Side-chain swaps in a minibinder against a lipoate--protein ligase

Target sequence: MRIETMGKPEGCKLLRVSVELSDPAGSDSLIGWISVRGDFFAVPEEGFEALGKSLSGVRVRDLAEVFETQARKLGIKTLGISGQALQSLIEGNFHGR

Starting binder sequence: GYEELVEKIDELADLIFLEIQDDEEYDNPNSPFRQFIRLVQLVEMGEGDKEDYRMLREHLEKNKDKYSEKAQKLIDEVIELLKEMEQ

Predicted structure:
């Protein structure tokens, strides 16, 4: 199931998130892939793609923690985006559950 | 001052991002949008280096005509704040 959502969580830049989730969509769903666009910063910029790929196979409910852990492991500094922001945007889009 | 500059840059960046819906403008690392974001990063993560302010101002001046009339008005406001920071 593909979800697209956009928002500006507190302390964040404007984020557009596209995510593929295992069925049924919910907090236990596995992330197939995630793509994040926005006017946030990531340093090194090239590293953000690797960070996003590292989220494949992660449950939505774990996204916030894994994002921050993987960013640290990969040496990526971000400003205007956070794991909690991504998880909240995705969870806010769930329907019929 | 610096706080006002950062707030105006945030408004400008949001507007430009929303107006550029062409995947190539977002995905091309050398696009005016990607160059803009990198220059903003230097201003917001740097130590108040006047050269960072100047580089961002020059970029905005060079590329202003590529944006919407609404974005150009915000660009003018940001340019004036950058000039103040460069003094």
């Amino acid at each position: 199931m593909r979800i697209e959502t956009m928002g500006k969580p507190e302390g964040c830049k404007l984020l557009r998130v596209s995510v593929e989730l295992s069925d049924p969509a919910g907090s236990d769903s596995l992330i197939g892939w995630i793509s994040v666009r926005g006017d946030f910063f990531a340093v090194p910029e090239e590293g953000f793609e690797a960070l996003g790929k590292s989220l494949s196979g992660v449950r939505v409910r774990d996204l916030a923690e894994v994002f921050e852990t993987q960013a640290r492991k990969l040496g990526i500094k971000t400003l205007g985006i956070s794991g909690q922001a991504l998880q909240s945007l995705i969870e806010g889009n769930f329907h019929g559950r | 001052g610096y706080e006002e500059l950062v707030e105006k840059i945030d408004e400008l960046a949001d507007l430009i991002f929303l107006e550029i819906q062409d995947d190539e403008e977002y995905d091309n690392p050398n696009s005016p949008f990607r160059q803009f974001i990198r220059l903003v990063q230097l201003v917001e993560m740097g130590e108040g280096d006047k050269e960072d302010y100047r580089m961002l101002r020059e970029h905005l001046e060079k590329n202003k005509d590529k944006y919407s009339e609404k974005a150009q008005k915000l660009i003018d406001e940001v340019i004036e704040l950058l000039k103040e920071m460069e003094q």

The target was a lipoate--protein ligase from a Spirochaetaceae bacterium, possibly a single domain of it. The site spanned its strand residues M6, R16, V36, R37, G38, F41, V43 and L79, loop residues K8, K13, L14, D39 and F40, and helical E45. The 87-residue binder faced it with two helices and the loop between them. Every structure and binding outcome here was computed, so each is a plausible guess and none is a measurement.

The D10W variant was predicted to bind far less strongly than the starting design. On the binder's first helix, D10 had formed salt bridges with target K8 and K13, whereas the variant could not be placed reliably on the target. A bulky, neutral indole presumably made a poor substitute for a carboxylate between two lysines. The swap was dropped.

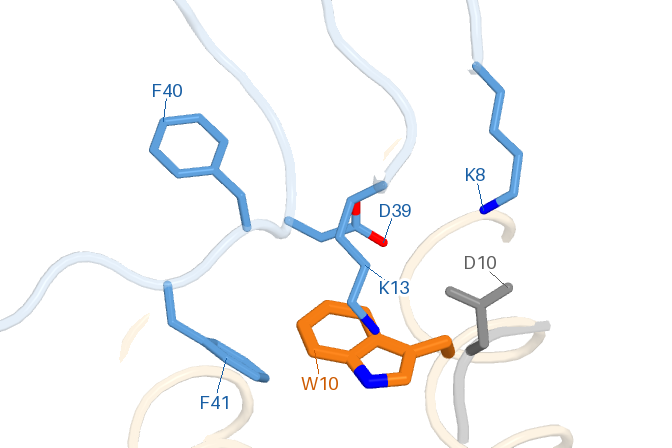
D10W laid onto the earlier pose, with the old side chain gray, the new one orange, and target K8, K13, D39, F40 and F41 blue. Here and below, any dashes link polar atoms that lie close in one sampled model; some don't hold up in repeat predictions, and the text doesn't count them.

With A13S/M45E, the binder appeared in the prediction to hold the target more tightly. On the first helix, S13 kept the alanine's contact with target D39 and added a hydrogen bond to it. On the second, E45 still lay against target L79, as the methionine had, and also formed a salt bridge with target K77. Elsewhere, binder F17 gained contact with target D39, binder R34 lost its salt bridge to target E45, and binder E44 no longer rested on target F41. Either new polar pairing may have helped, since neither swap was tested alone. Both were carried into the running best.

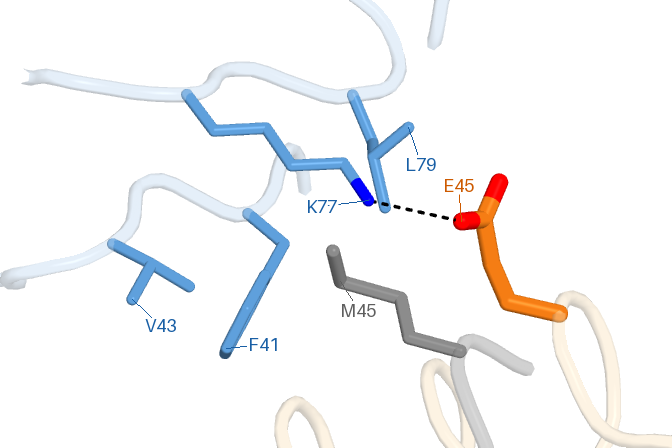
M45E beside target F41, V43, K77 and L79.

The computed verdict on F17L/R34Y was greatly reduced binding. F17, on the binder's first helix, had covered target L14, R16, R37, G38 and D39, while R34, on the second, only grazed target E45. No dependable pose emerged. Shrinking the well-packed ring seemed the likelier cause, although this design could not separate the swaps.

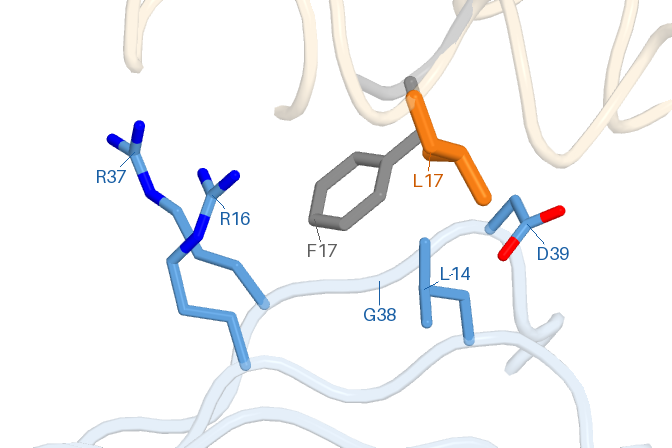
F17L laid onto the earlier pose, among target L14, R16, R37, G38 and D39.

In the computational screen, F17E/E45I was predicted to weaken binding sharply. It put a charge in place of the binder's ring at 17 and removed the carboxylate that had paired with target K77. The model could not settle on a complex. Target R16 and R37 might seem inviting to a glutamate, but it would lack the ring's broad surface and sit near target D39. Either swap could have contributed.

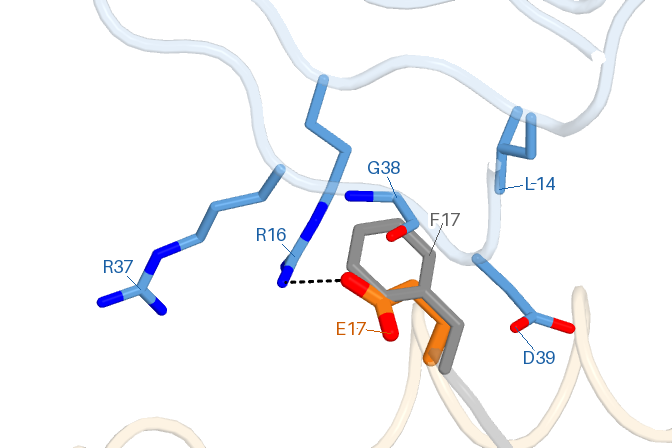
F17E near target L14, R16, R37, G38 and D39.

Carrying D23L/Y26D, the binder was predicted to be severely impaired relative to the running best. Both positions lay in its loop, where D23 had made a salt bridge with target R37, and Y26 had leaned on that arginine while hydrogen-bonding to the backbone of target G38. The variant's placement was uncertain. Leucine cannot pair with a charge, and aspartate was probably too short to do the tyrosine's work.

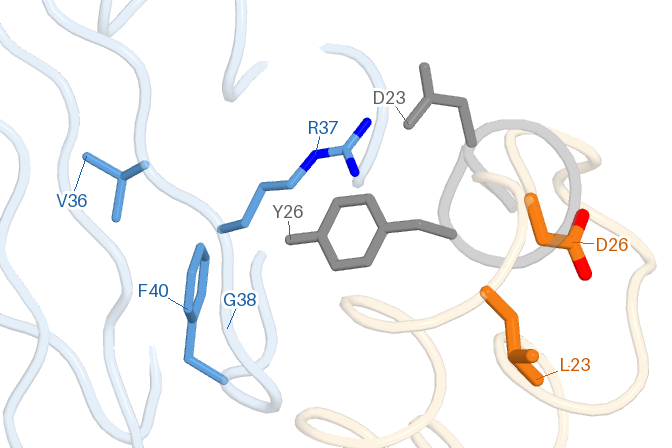
Y26D and D23L laid onto the earlier pose, by target V36, R37, G38 and F40.

Against the target, the D23G/R34K variant was predicted to perform far worse than the running best. Glycine removed the binder carboxylate that had paired with target R37, and lysine replaced an arginine that scarcely reached target E45. No trustworthy pose was found. A floppier loop was one possible cause, but the old contacts did little to explain so large a drop.

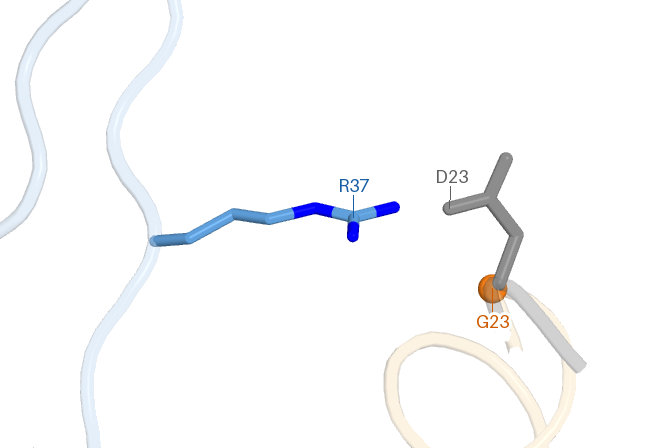
D23G laid onto the earlier pose, next to target R37.

The Q41F variant was predicted to bind more strongly. On the binder's second helix, Q41 had touched only the target's own F41. The new phenylalanine kept that contact and extended to target V43 and L79. These side chains form a hydrophobic patch, which an aromatic ring likely covered better than a polar amide could. The swap joined A13S/M45E in the running best.

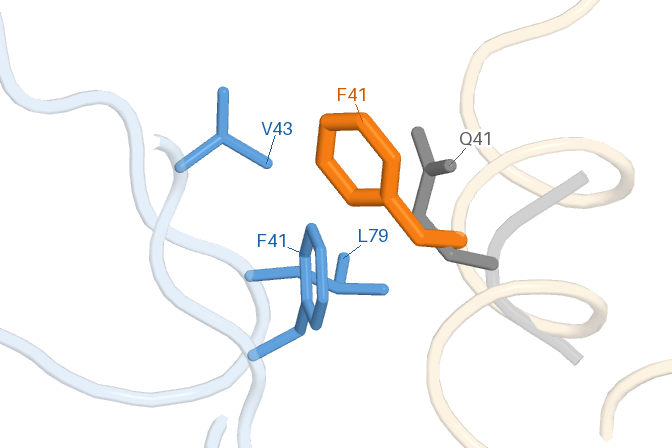
Q41F with target F41, V43 and L79.

With Y26A, the modelled binder appeared to hold the target much less tightly. The alanine in its loop just brushed target R37 and lost the hydrogen bond to the backbone of target G38, and binder F17 lost contact with target D39. Binder D27 settled against target R37, and binder R34 found hydrogen bonds to the backbone of target G38 and F40, but these evidently did not compensate. This lone swap suggested that the tyrosine anchored the loop.

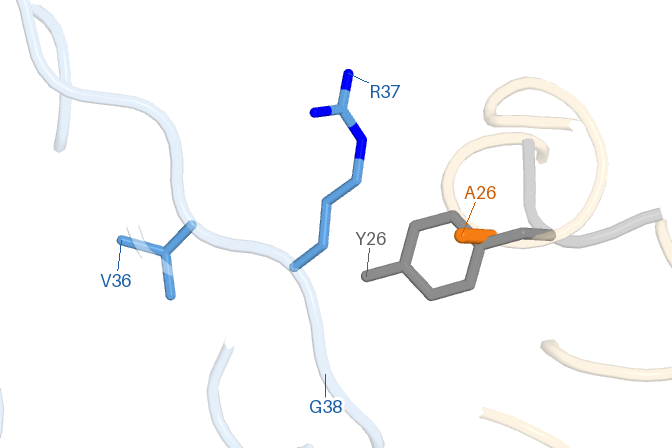
Y26A beside target V36, R37 and G38.

The predicted verdict on F17M/Y26W was a large loss of binding. Both binder rings had lain against target R37, with F17 also spanning the surface from target L14 to D39 and Y26 bonding to the G38 backbone. The variant had no convincing pose. Methionine lacks a flat face, and tryptophan is larger than tyrosine and has no hydroxyl, so either may have spoiled a close fit.

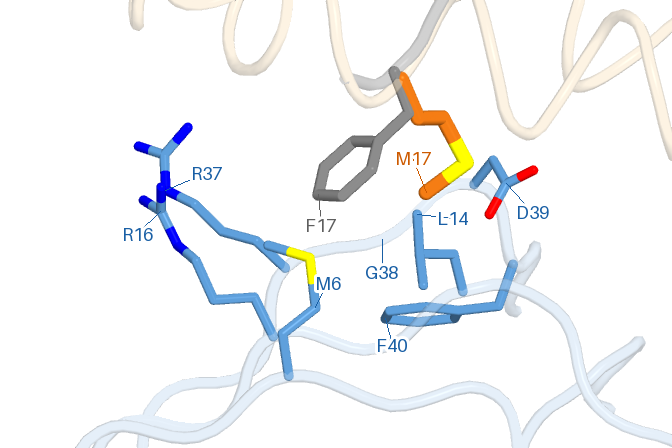
F17M laid onto the earlier pose, with target M6, L14, R16 and R37 through F40.

In the screen, D23E/L39F was predicted to weaken binding. In the running best, binder D23 no longer held a steady contact with the target, and the longer glutamate only skimmed target R37. Position 39, on the binder's second helix, made no lasting contact as either leucine or phenylalanine. The contacts did not account for the decline.

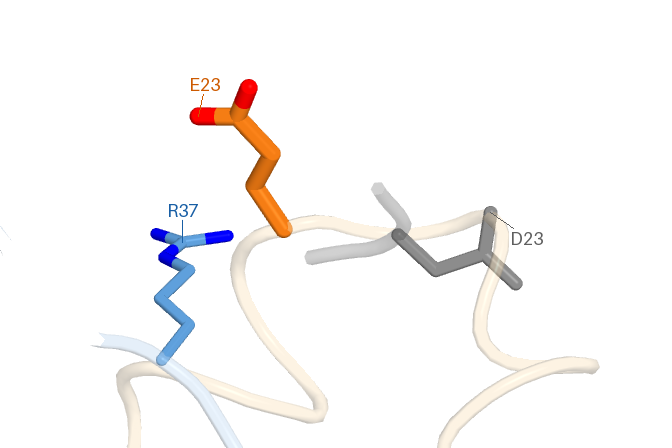
D23E near target R37.

Carrying D27L/F41L, the binder was expected to bind far more weakly than the running best. Its loop residue D27 had formed a salt bridge with target R37, which the leucine hardly reached. Binder L41 still met target F41 and L79, and touched K13 and F40 while giving up V43. The lost charge pair, the lost ring or both may have outweighed those new contacts.

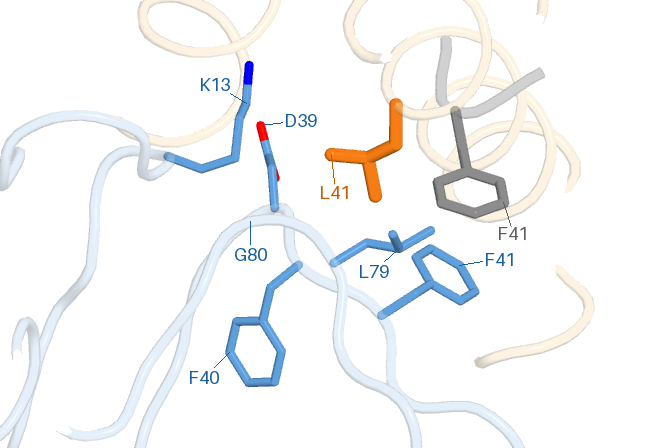
F41L with the old binder laid onto the new pose, among target K13, D39, F40, F41, L79 and G80.

Against the target, the D14N variant was predicted to perform about on par with the running best. D14, on the binder's first helix, had formed a salt bridge with target K8 but sat close to the like charge of target D39. Asparagine gave up K8, kept the backbone hydrogen bond with D39 and added another hydrogen bond to it, while binder D10 now lay near that acid. Gains and losses seemingly cancelled, and D14 stayed.

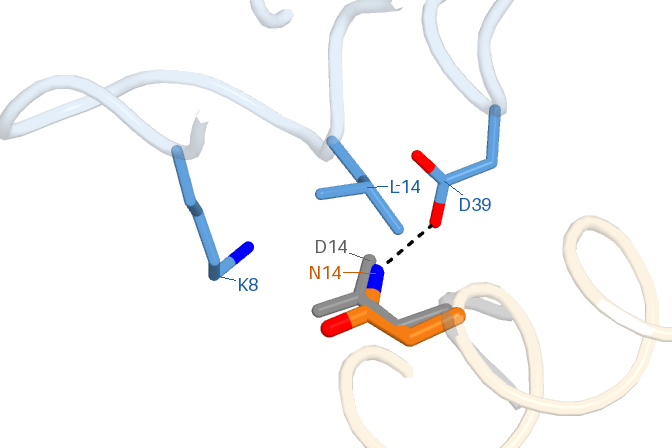
D14N with target K8, L14 and D39.

The F17L variant was expected to bind much less strongly. The binder's leucine still touched target L14 and G38 but no longer reached R16, R37 or D39. This swap alone was thus enough for a large predicted loss, without the R34Y that had accompanied it earlier. The position apparently needed the breadth of a ring, and hydrophobicity was not sufficient.

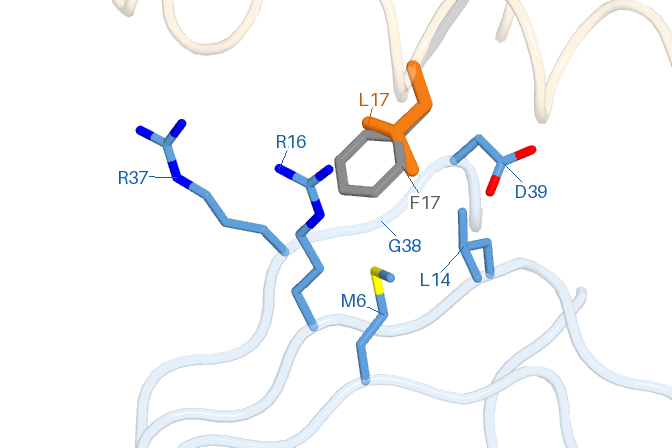
F17L among target M6, L14, R16, R37, G38 and D39.

With Y26E, the binder appeared by computation to grip the target far less tightly. The glutamate stayed against target R37 and gained a salt bridge with target R16, but lost the hydrogen bond to the G38 backbone. As with Y26A, binder R34 bonded to the backbone of target G38 and F40. An extra charge pair was seemingly no replacement for the tyrosine's ring and hydrogen bond.

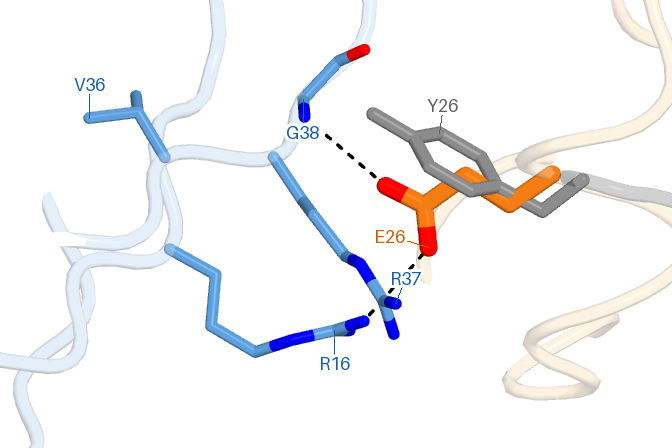
Y26E with target R16, V36, R37 and G38.

The modelled verdict on L18K/D22M was heavily reduced binding. L18, on the binder's first helix, had nestled against target M6 and L14, while D22 in the loop had no stable partner on the target. The complex could not be modelled with confidence. A charge against that greasy pair was the more obvious suspect, though an effect of D22M on the loop could not be excluded.

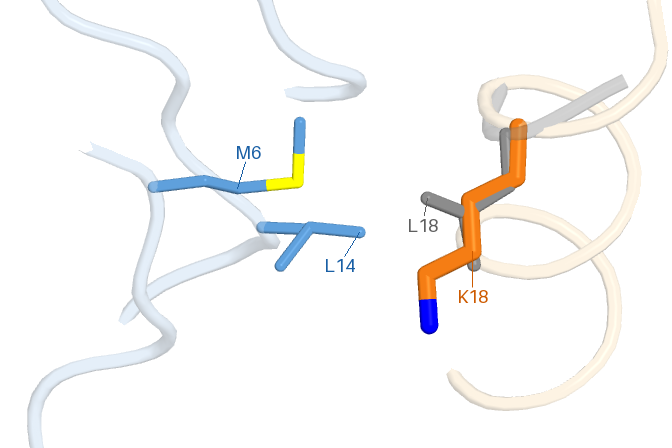
L18K laid onto the earlier pose, facing target M6 and L14.

In the screen, D10L/D14M was predicted to weaken binding greatly. Binder D10 had paired with target K8 and K13, and D14 with K8. With both made hydrophobic, no reliable pose remained. Since D14N had been tolerated and D10W had not, losing D10 may have mattered most, although methionine at 14 also lacked asparagine's polar amide.

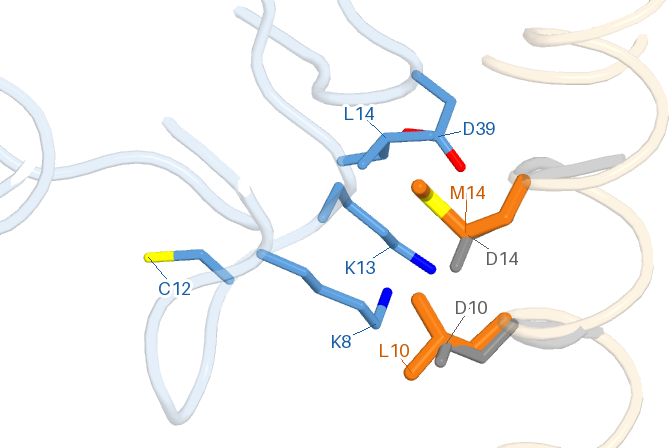
D14M and D10L laid onto the earlier pose, by target K8, C12, K13, L14 and D39.

The best design overall was A13S/M45E/Q41F. It had a confidently modelled interface and was predicted to bind far better than the start.

Final binder sequence: GYEELVEKIDELSDLIFLEIQDDEEYDNPNSPFRQFIRLVFLVEEGEGDKEDYRMLREHLEKNKDKYSEKAQKLIDEVIELLKEMEQ

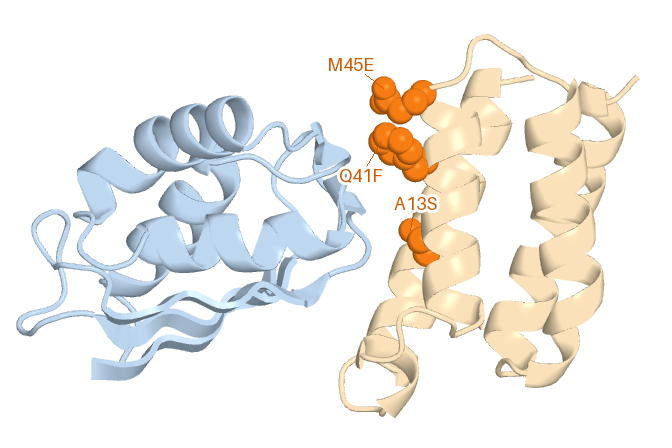
The whole final complex, with the target pale blue, the binder pale orange and the side chains that differ from the start as orange spheres.

The predictions favored a binder with aromatic side chains at three positions: F17 across target L14, R16 and R37 through D39, Y26 against target R37 and bonded to the G38 backbone, and F41 on the patch of target F41, V43 and L79. Around these, they favored an acid at binder position 10 for target K8 and K13, and aspartate or asparagine at 14. On evidence from paired swaps only, they also favored a small hydrogen-bonding residue at 13 for target D39, an acid at 45 for target K77, an acid at 27 for target R37, and a hydrophobic residue at 18 for target M6 and L14. Salt bridges from binder R38 to target E45 and from binder E44 to target K13 were present but never tested. The changes to avoid, by these predictions, were shrinking or charging the rings at 17 and 26, and putting hydrophobic side chains where the target's lysines and arginines had acidic partners.